A minibinder at the strand edge of a Nevskia acyl-CoA thioesterase

The target was an acyl-CoA thioesterase from Nevskia, with this sequence: MSTDNKSIKFEDFAHRIDLAVRWGDVDMFGHVNNAKYFTYVESARIEYLESLGAVDGARSNVGGSVILASIGADFIAQVRYPAKLVIGTRITKIGRSSMGLLNGVFLGEQLVLAARGTLVWFDYTSQKAAPVPDHVRAAIIDREVVAPES

The starting design was a minibinder of 69 residues: HRFRVDLRLVADKDGNLVVLYLGPDDDDEKSLEEFLKAYEQLSPEQRERVIQQLEQAAEELAEELARRH

Backbone model:
Amino acid sequence: MSTDNKSIKFEDFAHRIDLAVRWGDVDMFGHVNNAKYFTYVESARIEYLESLGAVDGARSNVGGSVILASIGADFIAQVRYPAKLVIGTRITKIGRSSMGLLNGVFLGEQLVLAARGTLVWFDYTSQKAAPVPDHVRAAIIDREVVAPES
Amino acid sequence: HRFRVDLRLVADKDGNLVVLYLGPDDDDEKSLEEFLKAYEQLSPEQRERVIQQLEQAAEELAEELARRH
């Protein structure tokens, strides 16, 4: 059940981005190159984290950033050019310093890829993994329509 | 469902960071802790390279598995 892709619904993702497949993303068989989905998901992850104030940059008042310690993906259906994808991002589990990330890649509301990863909060000053800052944790909990597990 | 990719960074017995090609073994707080101890010993440049290795391995594995489906 927890690995069942049918449990991943379009409406579970409060955070979504639109992404138009580019001609250069397509392989010789007319489908989106499978490796390219990791680039799409990375873009969505960065935007999600920026929206929480969790990405280092102009908003460095959080004092750290996330690192990606694992990558998983279920490749469910192929996508042909042209296509407009919607990429949802949510945190499914939130621990002390780690977070479980889920992305759903949709064509319309059809799930075509589900990606998972483990994110760890990394503190720049200590140069170590550290607890997710309270305001980041609170922002995640407030954002998510499906409550993260702990 | 066509195929699945599942990879993580782990520390080997010598303390080196390597990509582990897994099915999901989810009892991994200890594995994550060991990874983090090794990761924290790296320079910023080495840290960036190790994360890139994970991403590159995932892309390569996905292309390889697609040929089977």
């Amino acid at each position: 059940m927890s690995t069942d892709n049918k449990s991943i619904k379009f409406e579970d993702f409060a955070h979504r981005i639109d992404l138009a497949v580019r001609w250069g993303d397509v392989d010789m068989f007319g489908h989106v190159n499978n490796a390219k989905y990791f680039t799409y998901v990375e873009s969505a992850r960065i935007e999600y984290l920026e929206s929480l104030g969790a990405v280092d940059g102009a908003r460095s008042n959080v004092g750290g950033s996330v690192i990606l310690a694992s990558i998983g993906a279920d490749f469910i259906a192929q996508v042909r050019y042209p296509a407009k994808l919607v990429i949802g991002t949510r945190i499914t589990k939130i621990g002390r310093s780690s977070m479980g990330l889920l992305n759903g890649v949709f064509l319309g509301e059809q799930l075509v890829l589900a990606a998972r990863g483990t994110l760890v909060w990394f503190d720049y000053t200590s140069q170590k993994a550290a607890p997710v800052p309270d305001h980041v944790r609170a922002a995640i909990i407030d954002r998510e329509v499906v409550a993260p597990e702990s | 469902h066509r195929f699945r990719v599942d990879l993580r960074l782990v520390a080997d017995k010598d303390g080196n960071l390597v990509v582990l090609y897994l099915g999901p073994d989810d009892d991994d707080e200890k594995s994550l802790e060991e990874f983090l101890k090794a990761y924290e010993q790296l320079s910023p440049e080495q840290r960036e390279r190790v994360i890139q290795q994970l991403e590159q391995a995932a892309e390569e594995l996905a292309e390889e598995l697609a040929r089977r489906h």

The site centered on the target strand running from I67 to F75. The binder's first strand paired with it through backbone hydrogen bonds, while the binder's two helices lay on either side. The first helix covered target I67, A69, V120, F122 and A129, and the second reached across target I71 toward A35 and F38.

All structures and binding outcomes described here came from computational prediction, and none was measured. Each mutant was made from the best design so far, called the reference, and compared with it. Edits always name binder residues.

L36I increased predicted affinity and became part of the reference. Leucine at this position in the first helix had rested against target V120 and A129, and isoleucine kept the same partners. Both side chains suit a nonpolar patch, but isoleucine branches closer to the backbone. It may have fitted the surface more closely, although the contacts alone did not show why it did better.

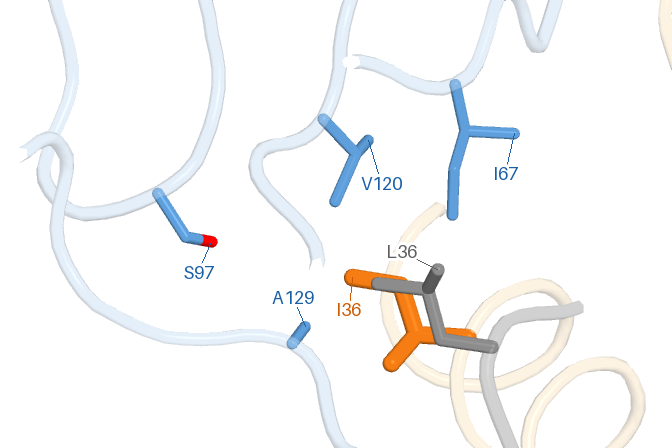
L36I beside target V120 and A129, with the old side chain in gray, the new one in orange and target residues in blue. Each close-up shows one of several predicted models, with close polar atoms joined by dashes; a bond that most other predictions lack is treated as absent in the text.

D6T+L7V ranked worse and was not kept. Both positions lay in the pairing strand. Threonine, like the aspartate before it, only grazed target I71 and G72. Valine preserved the backbone hydrogen bond to target I71 and also leaned against that residue. In the binder's second helix, however, E55 lost target I71, A62 lost target F38, and L54 shifted from target A69 to L68, suggesting that the helix had been slightly displaced.

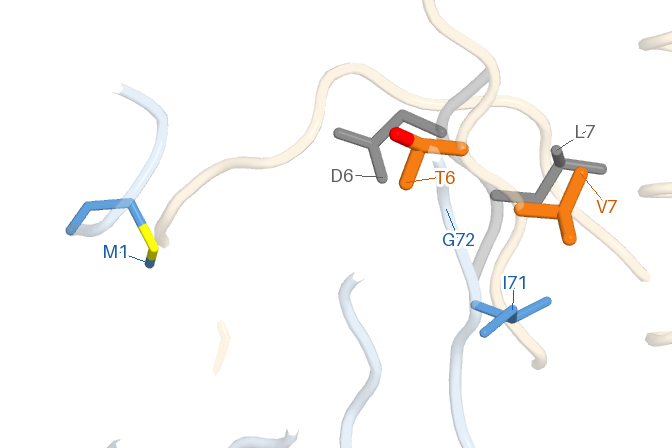
D6T+L7V near target M1, I71 and G72.

R2L gave a poorer predicted binder. Arginine, at the start of the strand, had lain along the target loop of I76, A77 and Q78 and formed a hydrogen bond with target N34. Leucine retained the loop contacts and the backbone bond to target F75, but its side chain cannot form hydrogen bonds. Binder H1 gained a backbone bond to target I76, which apparently did not make up for the missing link to N34.

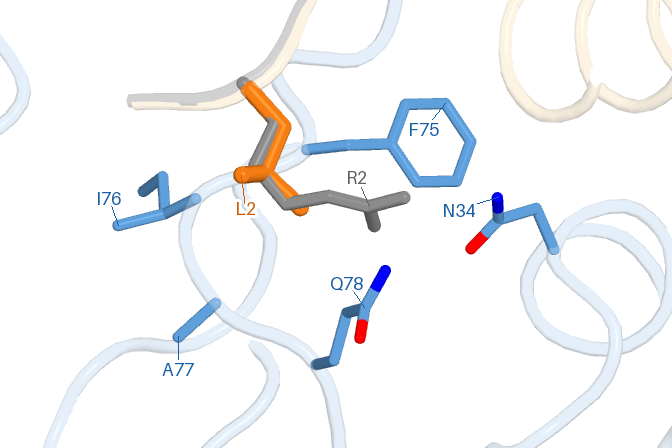
R2L among target N34 and F75 to Q78.

With R2G, predicted affinity decreased sharply. Glycine merely brushed target F75 and I76, giving up the bond to N34, the packing along the loop and the backbone pairing. Neighboring binder H1 also let go of target D74. Without a side chain, and with a more flexible backbone, this end of the strand probably frayed.

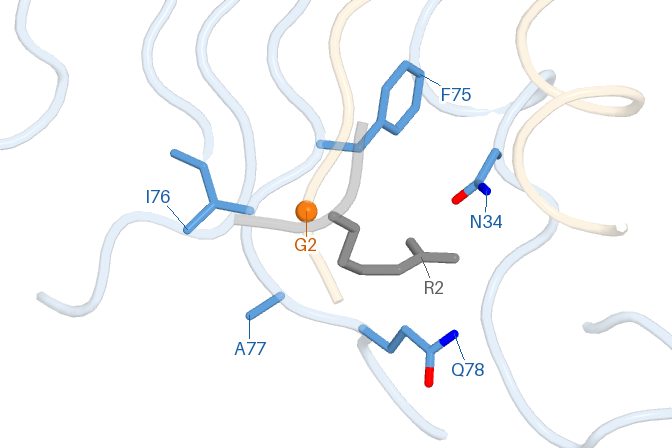
R2G beside target N34 and the I76 to Q78 loop.

F35K+L54Q ranked far worse, and the complex could not be modelled with confidence. Binder F35, in the first helix, had covered target I67 and A69, while binder L54, in the second, had covered target A69, S70 and I71. Placing charged and polar groups against this largely nonpolar surface would be expected to cost hydration with little in return, though the share of each edit was unknown.

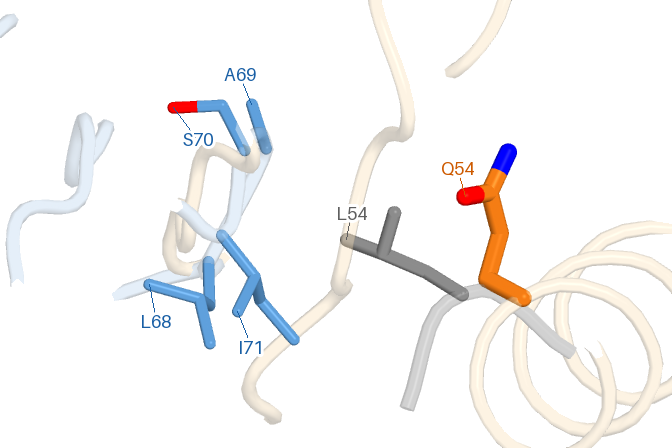
L54Q overlaid on the reference pose, near target L68 to I71.

The predicted effect of D6T alone was strongly negative. Contact at the edited position remained marginal, limited to target I71 and G72. Farther along the strand, binder R2 lost its bond to target N34 and its hold on I76 and A77. Threonine usually suits strands, and the local contacts did not explain the penalty, nor why it had been smaller in the company of L7V.

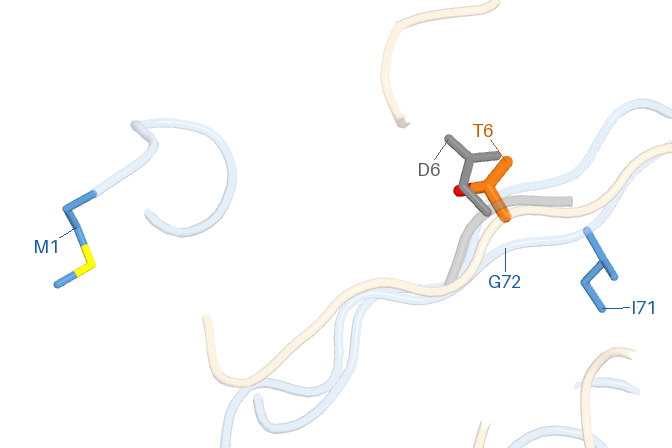
D6T near target M1, I71 and G72.

Y39F left predicted affinity essentially unchanged, so the reference kept its tyrosine. Either ring, projecting from the first helix, sat against target I67 and F122. The hydroxyl group therefore seemed dispensable, with the aromatic ring supplying the useful contact.

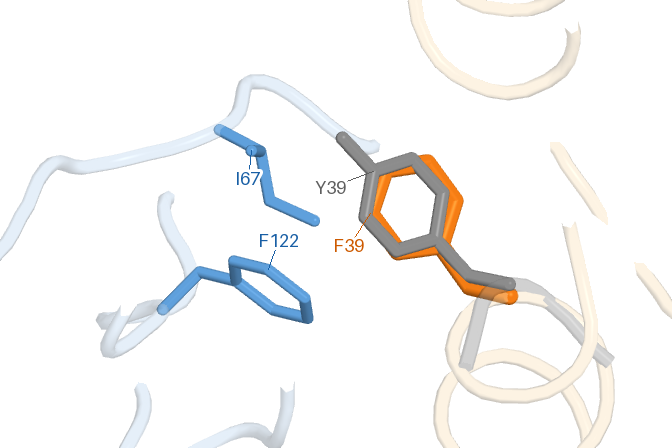
Y39F against target I67 and F122.

D6V+L54F underperformed by a wide margin in silico. Valine settled against target G72, and phenylalanine added target L68 to the surface that leucine had covered. Meanwhile, binder E55 and A58 both came away from target I71. The larger ring may have propped the second helix off the target, but removing D6 had already proved costly, so the ring could not be singled out.

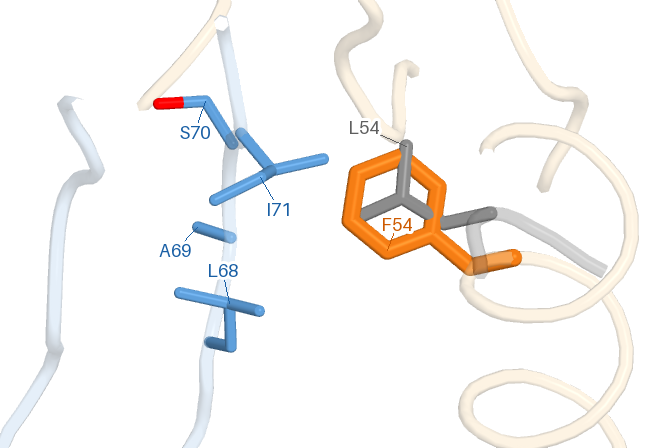
L54F over target L68 to I71.

E59D made a much poorer predicted binder. From the second helix, glutamate had reached both A35 and F38 on the target helix. Aspartate, with the same charge but one methylene fewer, reached only A35. Binder A62 also lost target F38, although binder V5 picked it up. Side-chain length probably mattered here, as perhaps did the weaker tendency of aspartate to form a helix.

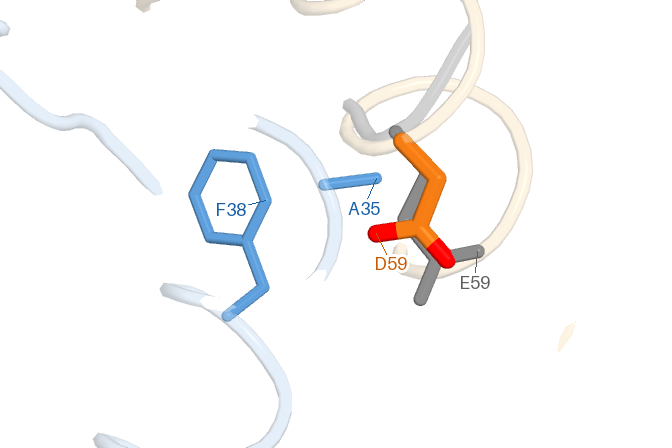
E59D facing target A35 and F38.

For F3E+R8E, the predicted effect was heavily negative, with no dependable placement of the binder. Binder F3 had nestled against target N34 and F75 while pairing with the F75 backbone, and binder R8 had lain over target S70. Glutamate is a poor substitute for a ring beside an aromatic partner, and the added negative charge may also have disfavored a strand carrying acidic target D74. Either edit could have been responsible.

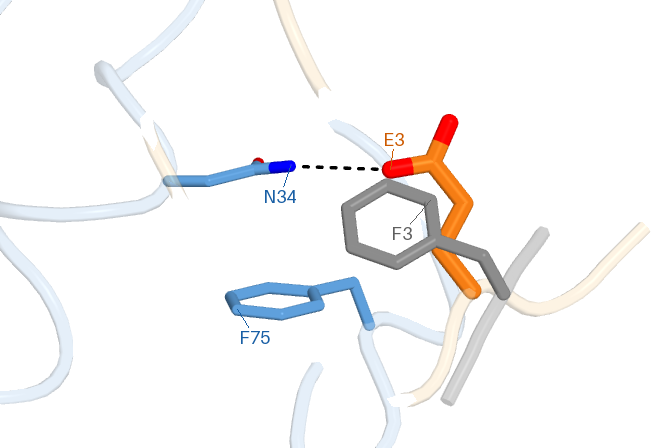
F3E beside target N34 and F75.

E55A+E59Q ranked much worse. Alanine removed a like-charge encounter between binder E55 and target E42, but it made no lasting contact of its own, and both it and binder A58 were left clear of target I71. Glutamine kept the contacts with target A35 and F38 and added a hydrogen bond to target T39. These apparently favorable changes were outweighed, possibly by the lost packing or the lost charge at position 59.

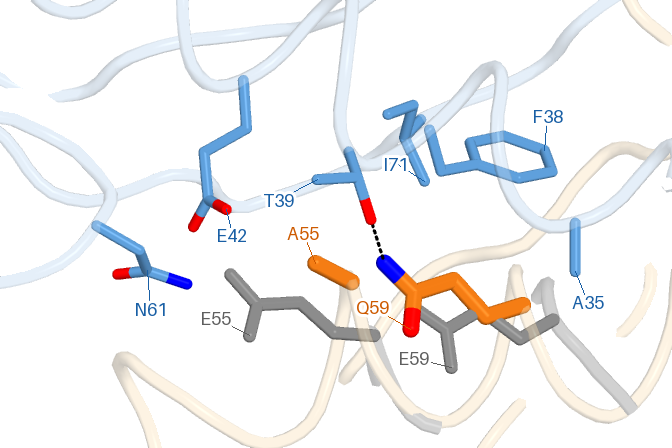
E55A+E59Q near target A35, F38, T39, E42 and I71.

F35Y greatly decreased predicted affinity, and the model no longer found a reliable binding arrangement. The only addition was a hydroxyl group on the ring that had covered target I67 and A69. Unlike binder position 39, which accepted either ring, this position seemed to lack the room or the polar partner that a hydroxyl needs.

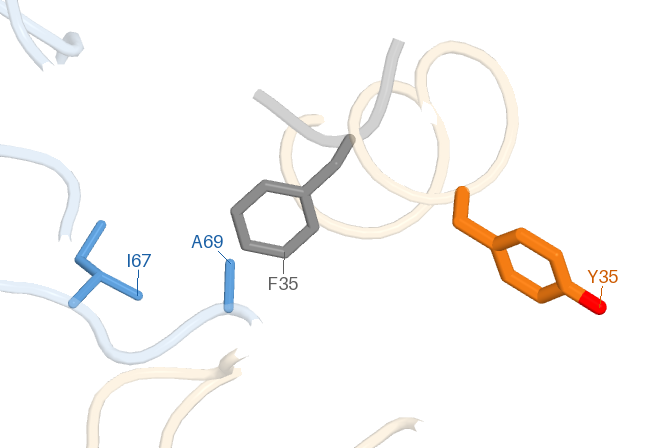
F35Y overlaid on the reference pose, beside target I67 and A69.

D28P+E55M outperformed the reference in silico, and both edits were carried forward with L36I. In the loop before the first helix, aspartate had made no stable target contact, and proline only skimmed target T118. Methionine lightly touched target F38 and L68, replacing the glutamate that had sat on I71 near acidic E42. Binder V5 gained target F38 and L54 moved from target A69 to L68, while binder A58 lost target I71 and A62 lost target F38.

Proline may have stiffened the loop, and methionine may have relieved repulsion while retaining more bulk than alanine. Neither edit was tested alone, so the credit could not be divided.

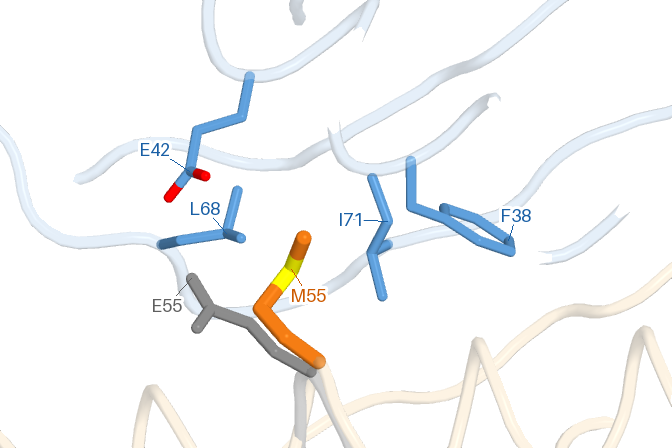
E55M among target F38, E42, L68 and I71.

V5Y+L54F was a far poorer predicted binder and yielded no trustworthy complex. Binder V5 had tucked against target F38 and F75 while its backbone bonded to target A73, and binder L54 had rested on target L68, S70 and I71. Larger rings at both positions probably crowded the interface, though their separate effects were unresolved.

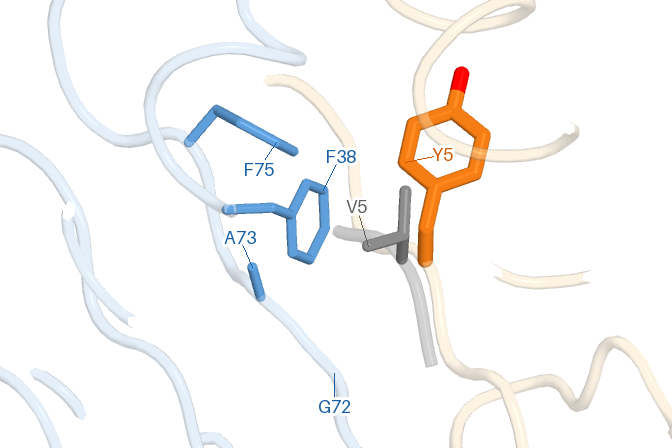
V5Y near target F38, G72, A73 and F75.

R2G+Y39F had a negative predicted effect. Phenylalanine again held target I67 and F122, whereas glycine kept only a faint touch on target F75. Binder H1 released target D74, and binder L32 lost target V120, although binder E63 gained a hydrogen bond to target N33. Since Y39F had earlier been neutral, glycine was the likelier cause.

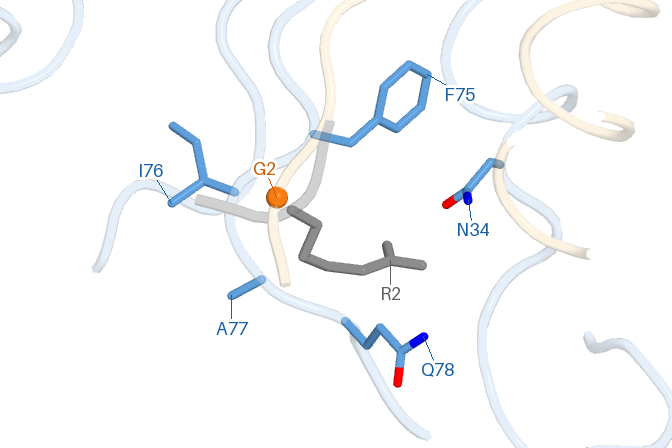
R2G near target N34 and F75 to Q78.

R2G by itself also ranked worse than the new reference, supporting that reading. The bond to target N34 and the packing along the target loop disappeared, as did the grip of binder H1 on target D74. The penalty was milder than on the previous reference, perhaps because binder E63 again found target N33.

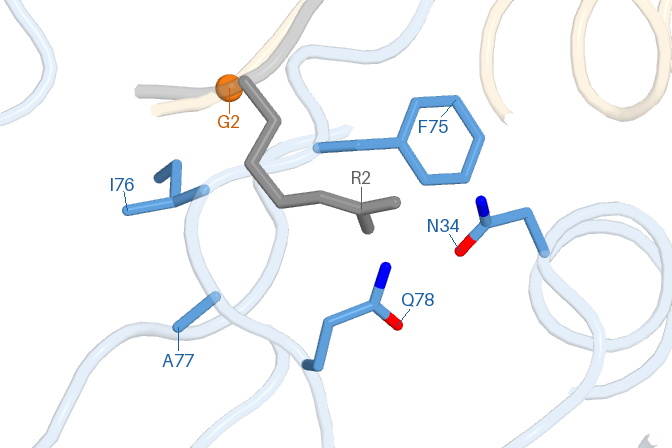
R2G with target N34, F75 and the adjoining loop.

Under R2G+D6T, predicted affinity fell steeply. Glycine brought the same losses at the end of the strand, and the bond from binder E63 to target N33 recurred. Aspartate 6, which in this reference lay against target M1, gave way to a threonine resting on target G72, and binder V5 lost target F38. The threonine thus appeared to deepen the penalty seen with glycine alone.

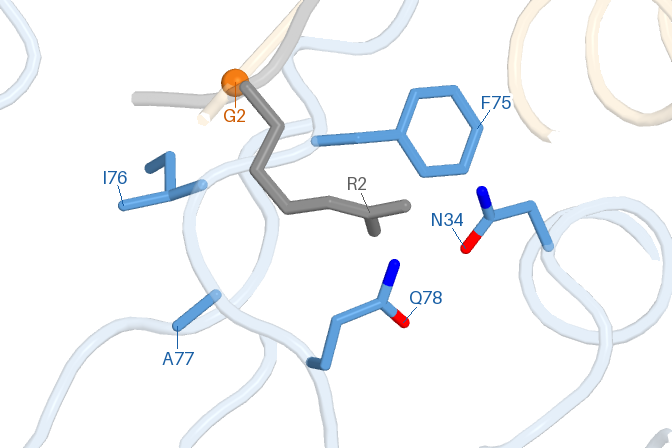
R2G beside target N34, F75, I76, A77 and Q78.

D6T alone severely underperformed the new reference in silico, leaving the binder's position uncertain. The aspartate's modest contact with target M1 hardly accounted for this, since threonine had also fared badly when that contact was absent. D6 may have supported the binder's own structure or charge balance.

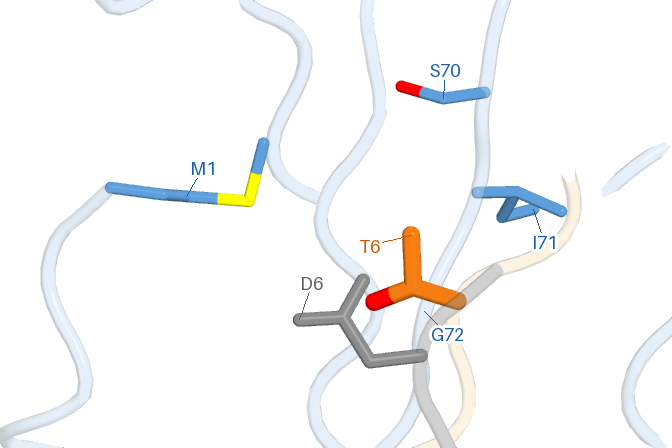
D6T near target M1 and S70 to G72.

L7V+R8F ranked far worse and gave no confidently modelled complex. Binder L7 had supplied a backbone bond to target I71, and binder R8 had lain across target S70. A smaller side chain at one position and a rigid nonpolar ring at the next may have disturbed the strand pairing, but neither edit was isolated.

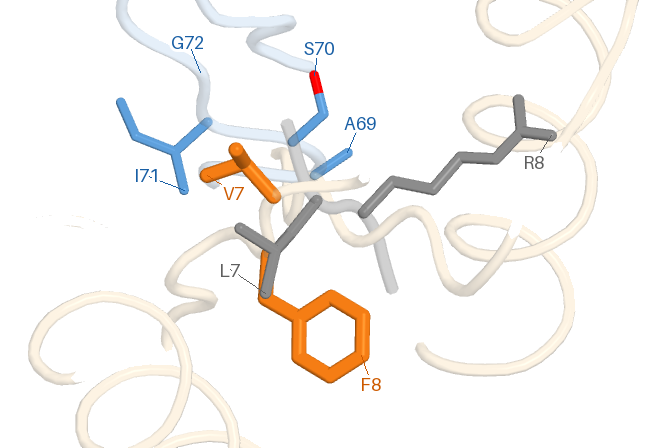
L7V+R8F overlaid on the reference pose, along target A69 to G72.

The best design overall carried D28P+L36I+E55M. It ranked better than the starting design and had a confidently predicted interface, which included a salt bridge from binder E29 to target K93. Its sequence was: HRFRVDLRLVADKDGNLVVLYLGPDDDPEKSLEEFIKAYEQLSPEQRERVIQQLMQAAEELAEELARRH

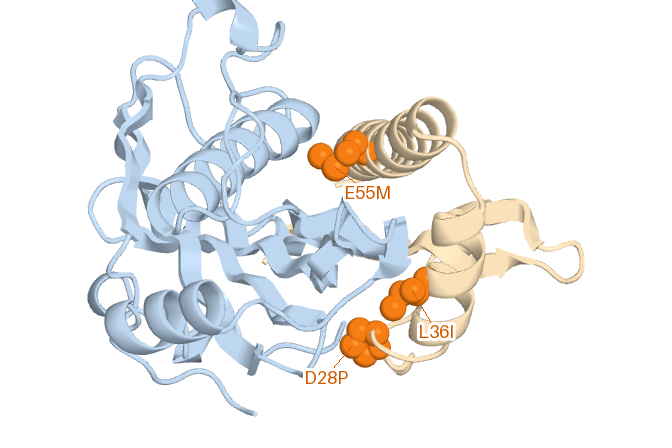
The final complex, with the target in pale blue, the binder in pale orange and the changed side chains as orange spheres.

The predictions favored a binder strand paired with target A69, I71, A73 and F75. At binder position 2, they favored arginine, long enough to line the target loop and able to bond to target N34, over leucine or glycine. They also favored keeping aspartate at position 6, despite its sparse contacts. Binder F3, V5, L7, R8 and L54 were best left alone, although they were changed only in paired edits.

On the nonpolar patch of target I67, A69, V120, F122 and A129, the preferred binder residues were phenylalanine at 35, isoleucine at 36 and either phenylalanine or tyrosine at 39. Toward the target helix, the predictions favored the reach of glutamate at binder position 59, and methionine at 55 together with proline at 28. The changes to avoid were a polar group at binder position 35, a shorter side chain at 59, loss of R2 or D6 and, less certainly, larger rings at 5 and 54.